The target is archaemetzincin from Hadesarchaea archaeon.

Target sequence: MLIKIVCVGDVSLDLGEVGRGILGRLRPPLSGFVAGGRVDPPAGAYDERRGQYDGNAFLRSLLNLAGERILGVTELDLFTPGLNFIFGIAQCPGRAAVVSLNRLKPEFYGLPPDRGLLLERAVKECVHEIGHTFGLGHCGRKVCVMSFSNSVGDVDRKMSELCGECRTRLLAHA

Starting binder sequence: MVTFEDLKKLKTLEEFKELVEENYDELKELLREYVEDEYDIKKLLDPDYDGAVIHTNDDGGLNYMYLYPDEDGNLTRWEVN

The two are predicted to dock like this:
Amino acid sequence: MLIKIVCVGDVSLDLGEVGRGILGRLRPPLSGFVAGGRVDPPAGAYDERRGQYDGNAFLRSLLNLAGERILGVTELDLFTPGLNFIFGIAQCPGRAAVVSLNRLKPEFYGLPPDRGLLLERAVKECVHEIGHTFGLGHCGRKVCVMSFSNSVGDVDRKMSELCGECRTRLLAHA
Amino acid sequence: MVTFEDLKKLKTLEEFKELVEENYDELKELLREYVEDEYDIKKLLDPDYDGAVIHTNDDGGLNYMYLYPDEDGNLTRWEVN
């Protein structure tokens, strides 16, 4: 199965590195990735009061694109109703997921740029959201990539790998 | 009394609309345990907000599940974080 990686807005992170990181954790059932180019943020997604974009609108917009599995990556700050921000959102199960790099960047927290740390965090969240597209829920094992992340600290404490149980469930859904 | 279990049993947008019509105030109180912003609660219970979005948390942790109708009105699951 191929995953198409699409930029929503401008993204400076090397998506080839992201794609290779994803394949290193999810092959099988993934067999490769393709560059899906860049699309504009969907019209009407910006919430002026929050200064953020509605993540539901982002995910919905990707469903209009061709491809077996679509991963959107954005540097824009996302929310959904009920949460102040999100790192990502995905169909579960389904064909589309979105990851926001905005609050994964060390700069968001007043720290110097760190491209290696950003890439590591991005791979974790991308693997997590793609796991949802295969029907995986959240894992109770905090070190599992499928554990729920409420902060960037949670992202840093988890591994980029599925635990044995989640890997078995992933392959059963594939 | 309306519970998160009633939300989990929903299969169609029509069932969600009926549940909300009959139980709006109870559902609002149920969501207040997890959602502070009244505007967000209203959106989560608004059938016209581009797919009904339902928060569920029945294991004592933060478990967020959103239900969105497909073209046939069947509810589909979306996950955040």

All structures and binding changes here come from computational predictions, not measurements.

## Trial 1

The binder takes V to L at position 53 and R to N at position 77, and computed binding is essentially unchanged. Neither residue at loop position 53 makes steady target contact. N77 trades the arginine's packing on target C92 for a hydrogen bond while keeping the backbone pairing, which may be what matters here. The starting design remains the current lead.

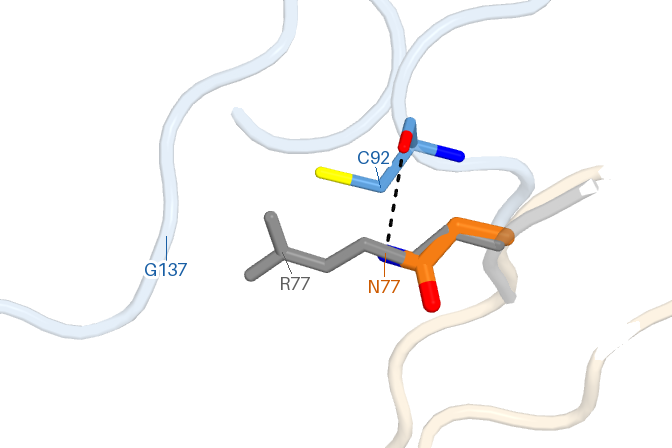
R to N at position 77 near target C92 and G137, with the old side chain gray, the new one orange and target residues blue. Dashes in these pictures mark polar contacts in a single prediction; only those that persist from model to model count as bonds in the text.

## Trial 2

With V to N at position 53 and V to Q at position 80, computed binding goes down. Binder V80 sits on a strand against target L83, I86 and I89, a greasy patch that probably suits a polar amide poorly. The variant cannot be placed reliably, however, and N53 may contribute.

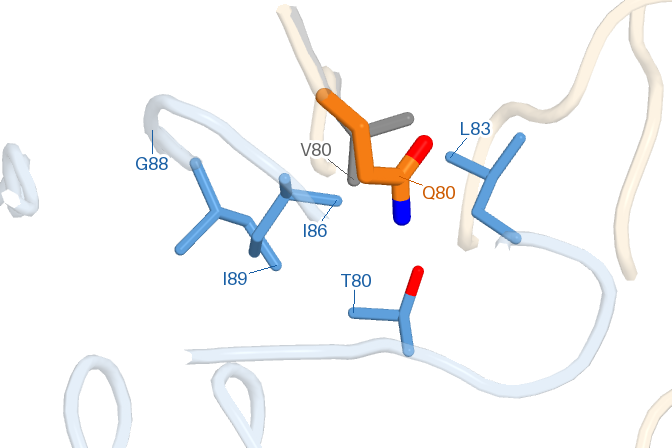
V to Q at position 80, with target L83, I86 and I89.

## Trial 3

Replacing K with I at position 43 and W with L at position 78 is predicted to impair binding. In the current lead, helical K43 rests on target P81, and W78 spreads across target N56, L59, R60 and Q91. No trustworthy pose emerges, and either replacement could be responsible.

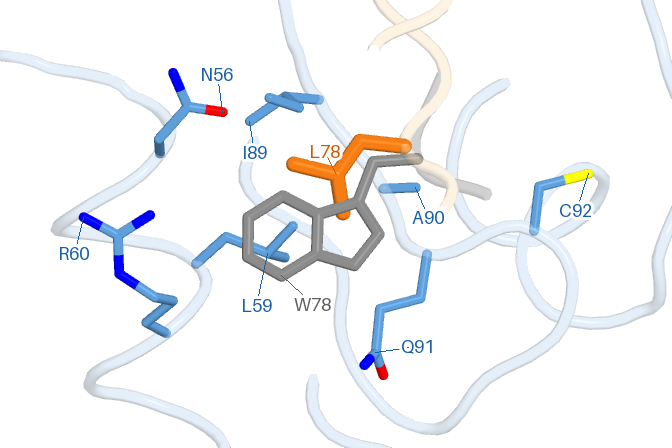
W to L at position 78, with target N56, L59, R60 and Q91.

## Trial 4

L to I at position 44 and V to F at position 80 leave predicted binding about level, and neither is kept. I44 still packs on target P81. F80 retains target L83 and I86, exchanges I89 for T80, and hydrogen-bonds through its backbone to H138. The patch seems to accept a larger hydrophobe.

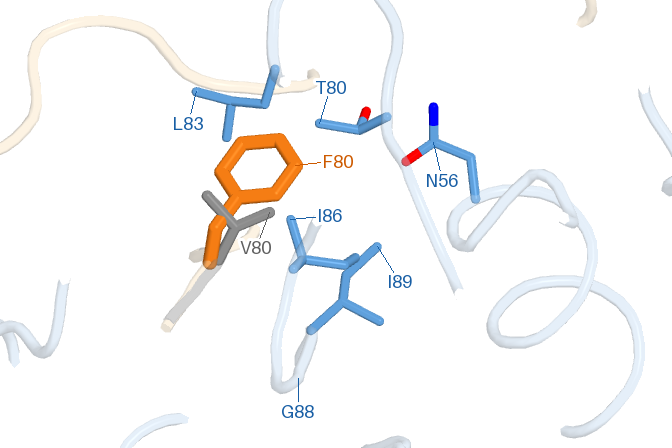
V to F at position 80, with target T80, L83, I86 and I89.

## Trial 5

Next come D to F at position 50 and E to P at position 79, with no appreciable change in computed binding. F50 gives up the salt bridge to target R60 but packs against it and N56, perhaps in compensation. P79 preserves the contacts with target A90, C92 and H132, so the acid appears dispensable. The current lead stays.

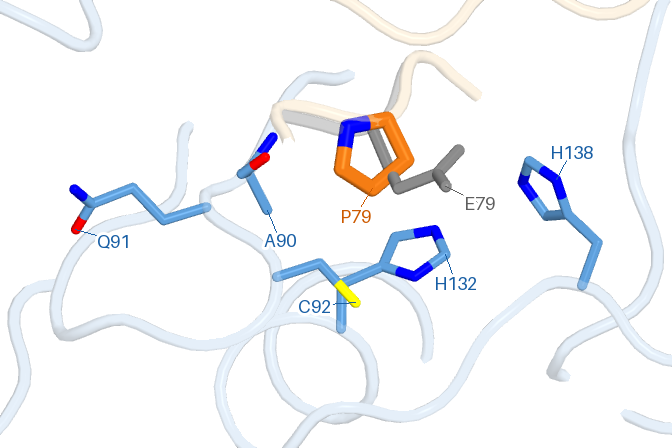
E to P at position 79, with target A90, C92 and H132.

## Trial 6

Computed binding drops with K to I at position 43 and N to V at position 81. The binder's terminal N81 packs on target I86, F87 and F148 and hydrogen-bonds to the backbone of F87, G88 and S149. Valine cannot make side-chain hydrogen bonds, a plausible cost, but the pose is uncertain and I43 also featured in trial 3.

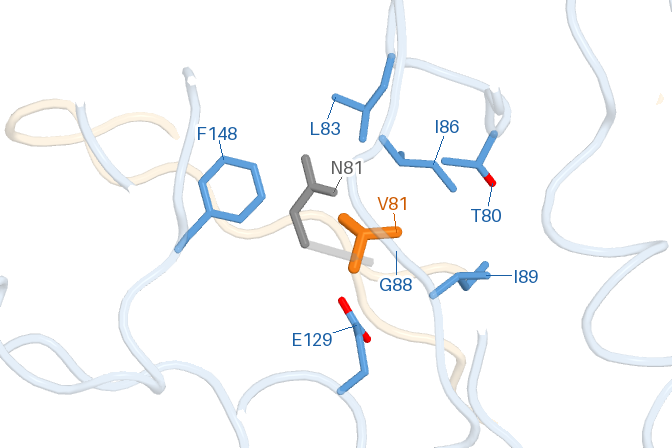
N to V at position 81, with target I86, G88 and F148.

## Trial 7

D to E at position 40 and Y to F at position 66 make little difference to predicted binding and are set aside. The longer acid forms salt bridges with target R49 as well as R50. F66 packs on target T80 but loses the tyrosine's hydrogen bonds to T80 and the P81 backbone. Gain and loss may cancel.

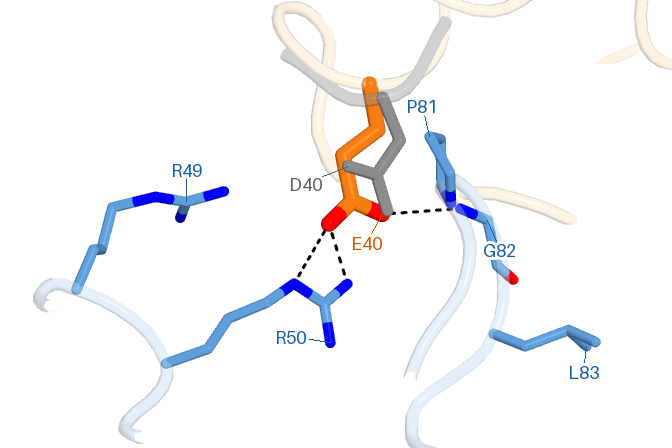
D to E at position 40, with target R49, R50, P81 and G82.

## Trial 8

Combining V to F at position 80 with N to M at position 81 lowers computed binding, and no dependable pose results. Because F80 was tolerated in trial 4, suspicion falls on M81. Like valine, methionine lacks the amide that engages the target backbone.

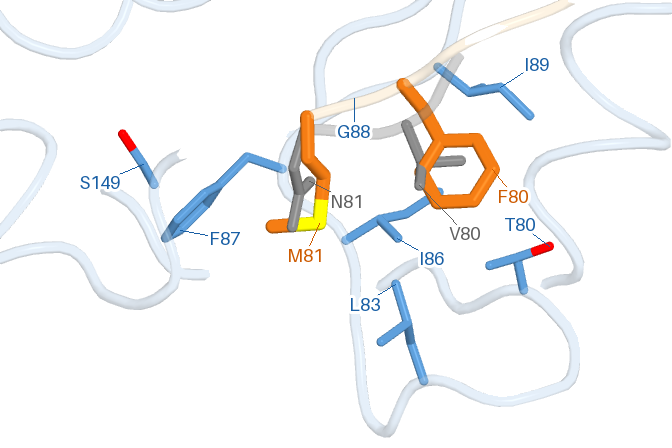
V to F at position 80 and N to M at position 81, with target I86, F87, G88 and S149.

## Trial 9

K to L at position 43, together with Y to S at position 49, is predicted to impair binding. Binder Y49 hydrogen-bonds to target D54 and N56 and packs on P81, a span serine is probably too short to cover. The new pose is unresolved, though, and every variant lacking K43 has fared worse, so either loss may matter.

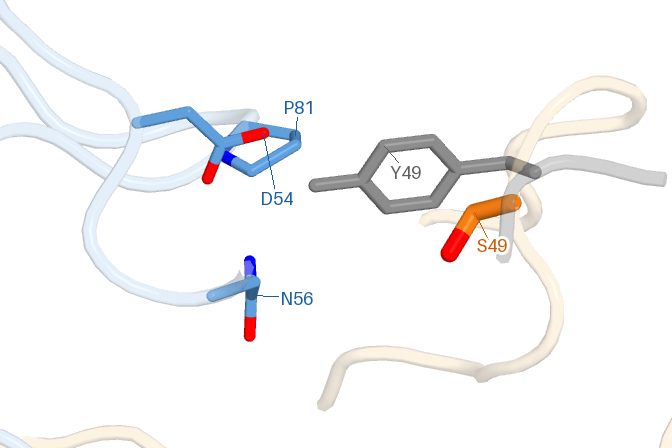
Y to S at position 49, with target D54, N56 and P81.

## Trial 10

With L to E at position 62 and Y to P at position 64, computed binding goes up sharply. L62 had no steady target contact, and E62 only grazes target F148. P64 loses the tyrosine's packing on target L83, while binder V80 gains target T80. These contacts hardly explain the gain. Proline may stiffen the loop and glutamate may suit an exposed site, but their effects cannot be separated. This design becomes the current lead.

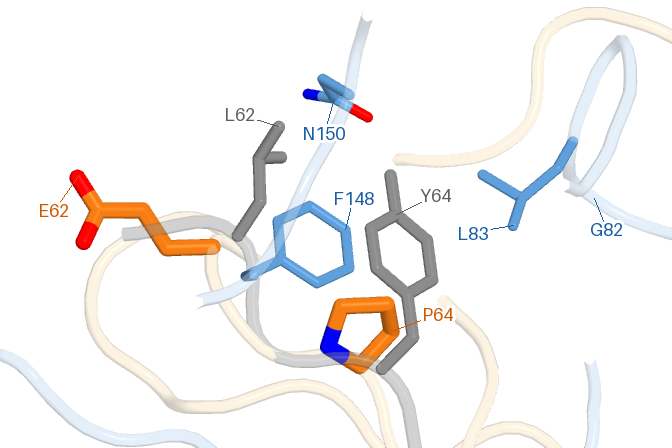
L to E at position 62 and Y to P at position 64, with target L83 and F148.

## Trial 11

L to D at position 44 and E to D at position 62 send computed binding steeply down, leaving no credible pose. Binder L44 packs on target P81, and a charged group is probably a poor partner for that nonpolar ring. Shortening the acid at 62 could also disturb its loop.

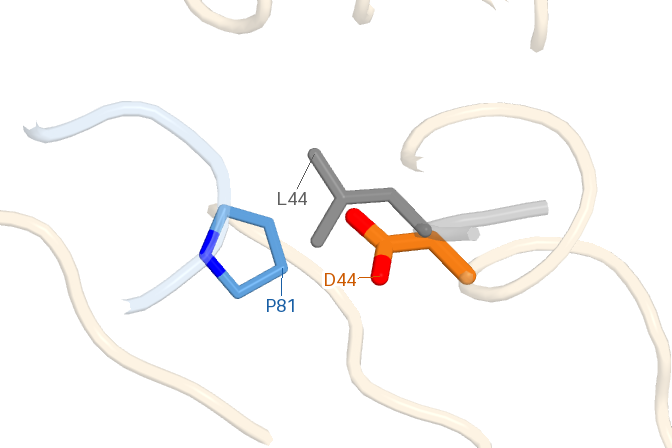
L to D at position 44, with target P81.

## Trial 12

Y to K at position 68 and W to L at position 78 are predicted to improve binding greatly. Strand residue Y68 hydrogen-bonded to target N56 and T80, whereas K68 has no steady contact. L78 keeps only target I89 from the tryptophan's broad footprint, and binder D50 now packs on target N56.

Removing two bulky rings may let the binder settle better, though the contacts do not establish this. L78 also appeared in trial 3, so its effect may depend on context, or I43 may have caused that decline. Both replacements enter the current lead.

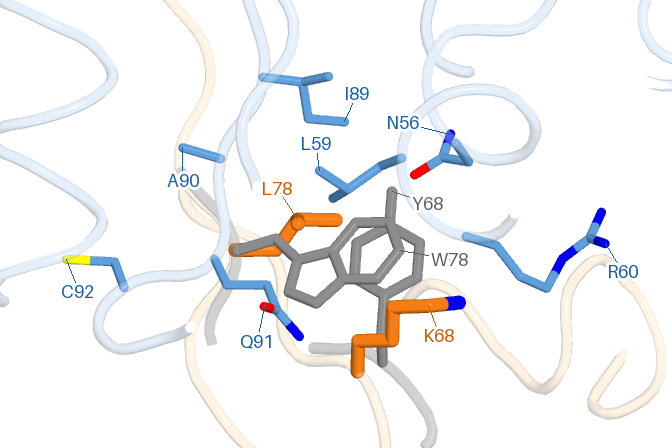
Y to K at position 68 and W to L at position 78, with target N56, R60 and I89.

## Trial 13

Computed binding falls heavily with V to R at position 53 and L to K at position 78. In the current lead, V53 packs on target N56 and L78 on target I89. The replacements would put positive charge near target R60 and a charged group against I89, both plausibly unfavorable, but there is no reliable pose to check.

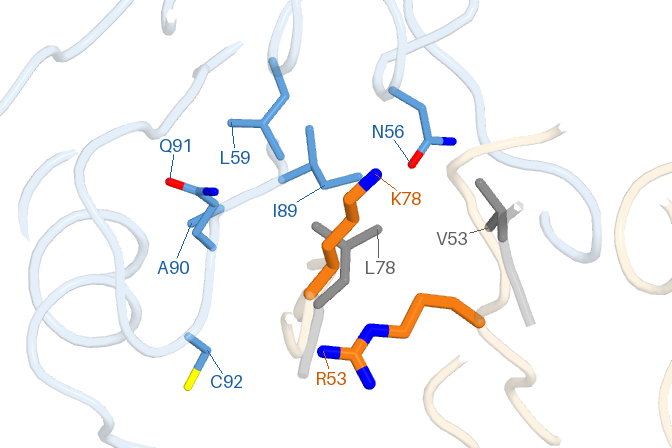
V to R at position 53 and L to K at position 78, with target N56, L59 and I89.

## Trial 14

P to M at position 64 and E to Q at position 79 are predicted to impair binding severely. P64 touches target L83 in the current lead, and M64 adds G82. Q79 keeps the glutamate's contacts and adds target H138. Elsewhere, binder K43 loses a salt bridge to target D47. The added contacts do not explain the decline; since position 79 tolerated proline earlier, lost loop rigidity at 64 is a reasonable guess.

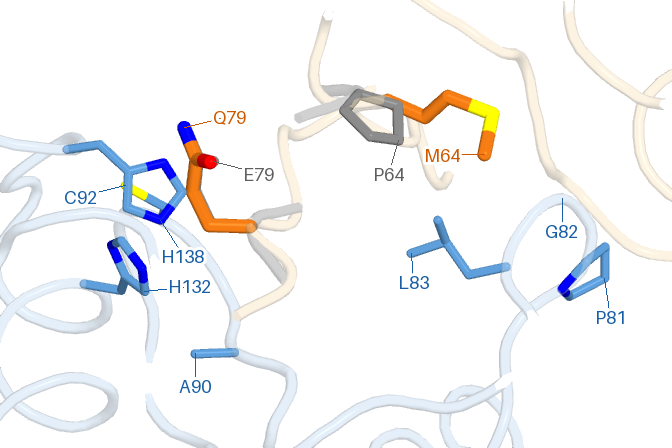
P to M at position 64 and E to Q at position 79, with target G82, L83, H132 and H138.

## Trial 15

Under L to M at position 44 and P to R at position 64, computed binding goes far down. M44 still packs on target P81, but R64 loses target L83, and the salt bridge from binder K43 to target D47 again disappears. Both trials that remove P64 fare badly, suggesting the proline matters, although neither isolates it.

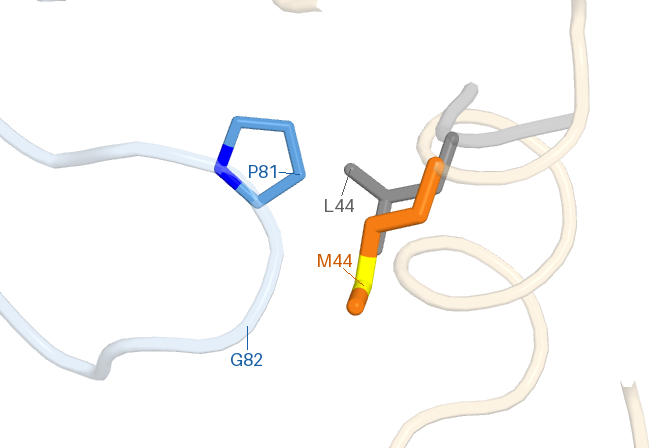
L to M at position 44, with target P81 and G82.

## The resulting design

The best design comes from trial 12. It carries E62, P64, K68 and L78, has a confidently modelled interface, and is predicted to bind far better than the start.

Final sequence: MVTFEDLKKLKTLEEFKELVEENYDELKELLREYVEDEYDIKKLLDPDYDGAVIHTNDDGGENPMYLKPDEDGNLTRLEVN

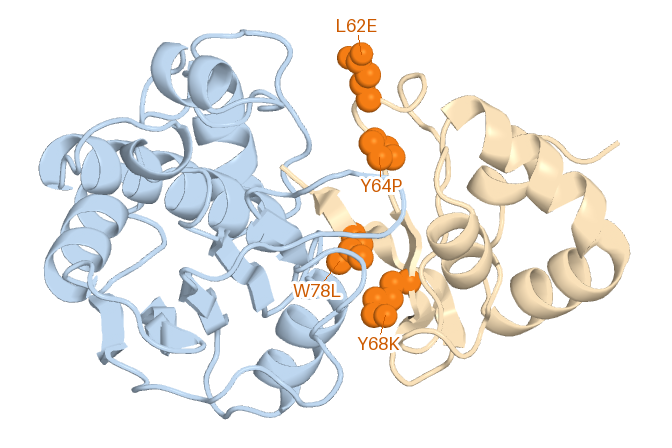
The final complex, with the target pale blue, the binder pale orange and side chains that differ from the start as orange spheres.

## What this target wants

The predictions favor a binder whose last strand pairs with target G88, A90 and C92. Binder positions 77 and 79 tolerate some side-chain variation while keeping that pairing. Position 78 appears to suit leucine against target I89, position 80 a hydrophobe against L83 and I86, and position 81 asparagine for backbone hydrogen bonds.

Around target P81, the favored design keeps an acid at 40 for target R50, lysine at 43 for target D47, a nonpolar residue at 44, and tyrosine at 49 for target D54 and N56. The predictions also favor E62 with P64, and K68 with L78, as pairs.

They argue against polar or charged residues at 44, 53, 78 and 80, hydrophobic replacements at 43 and 81, and removing P64, although each warning rests on paired replacements. More contact is no dependable guide here, since both large predicted gains come with the removal of aromatic side chains that touched the target.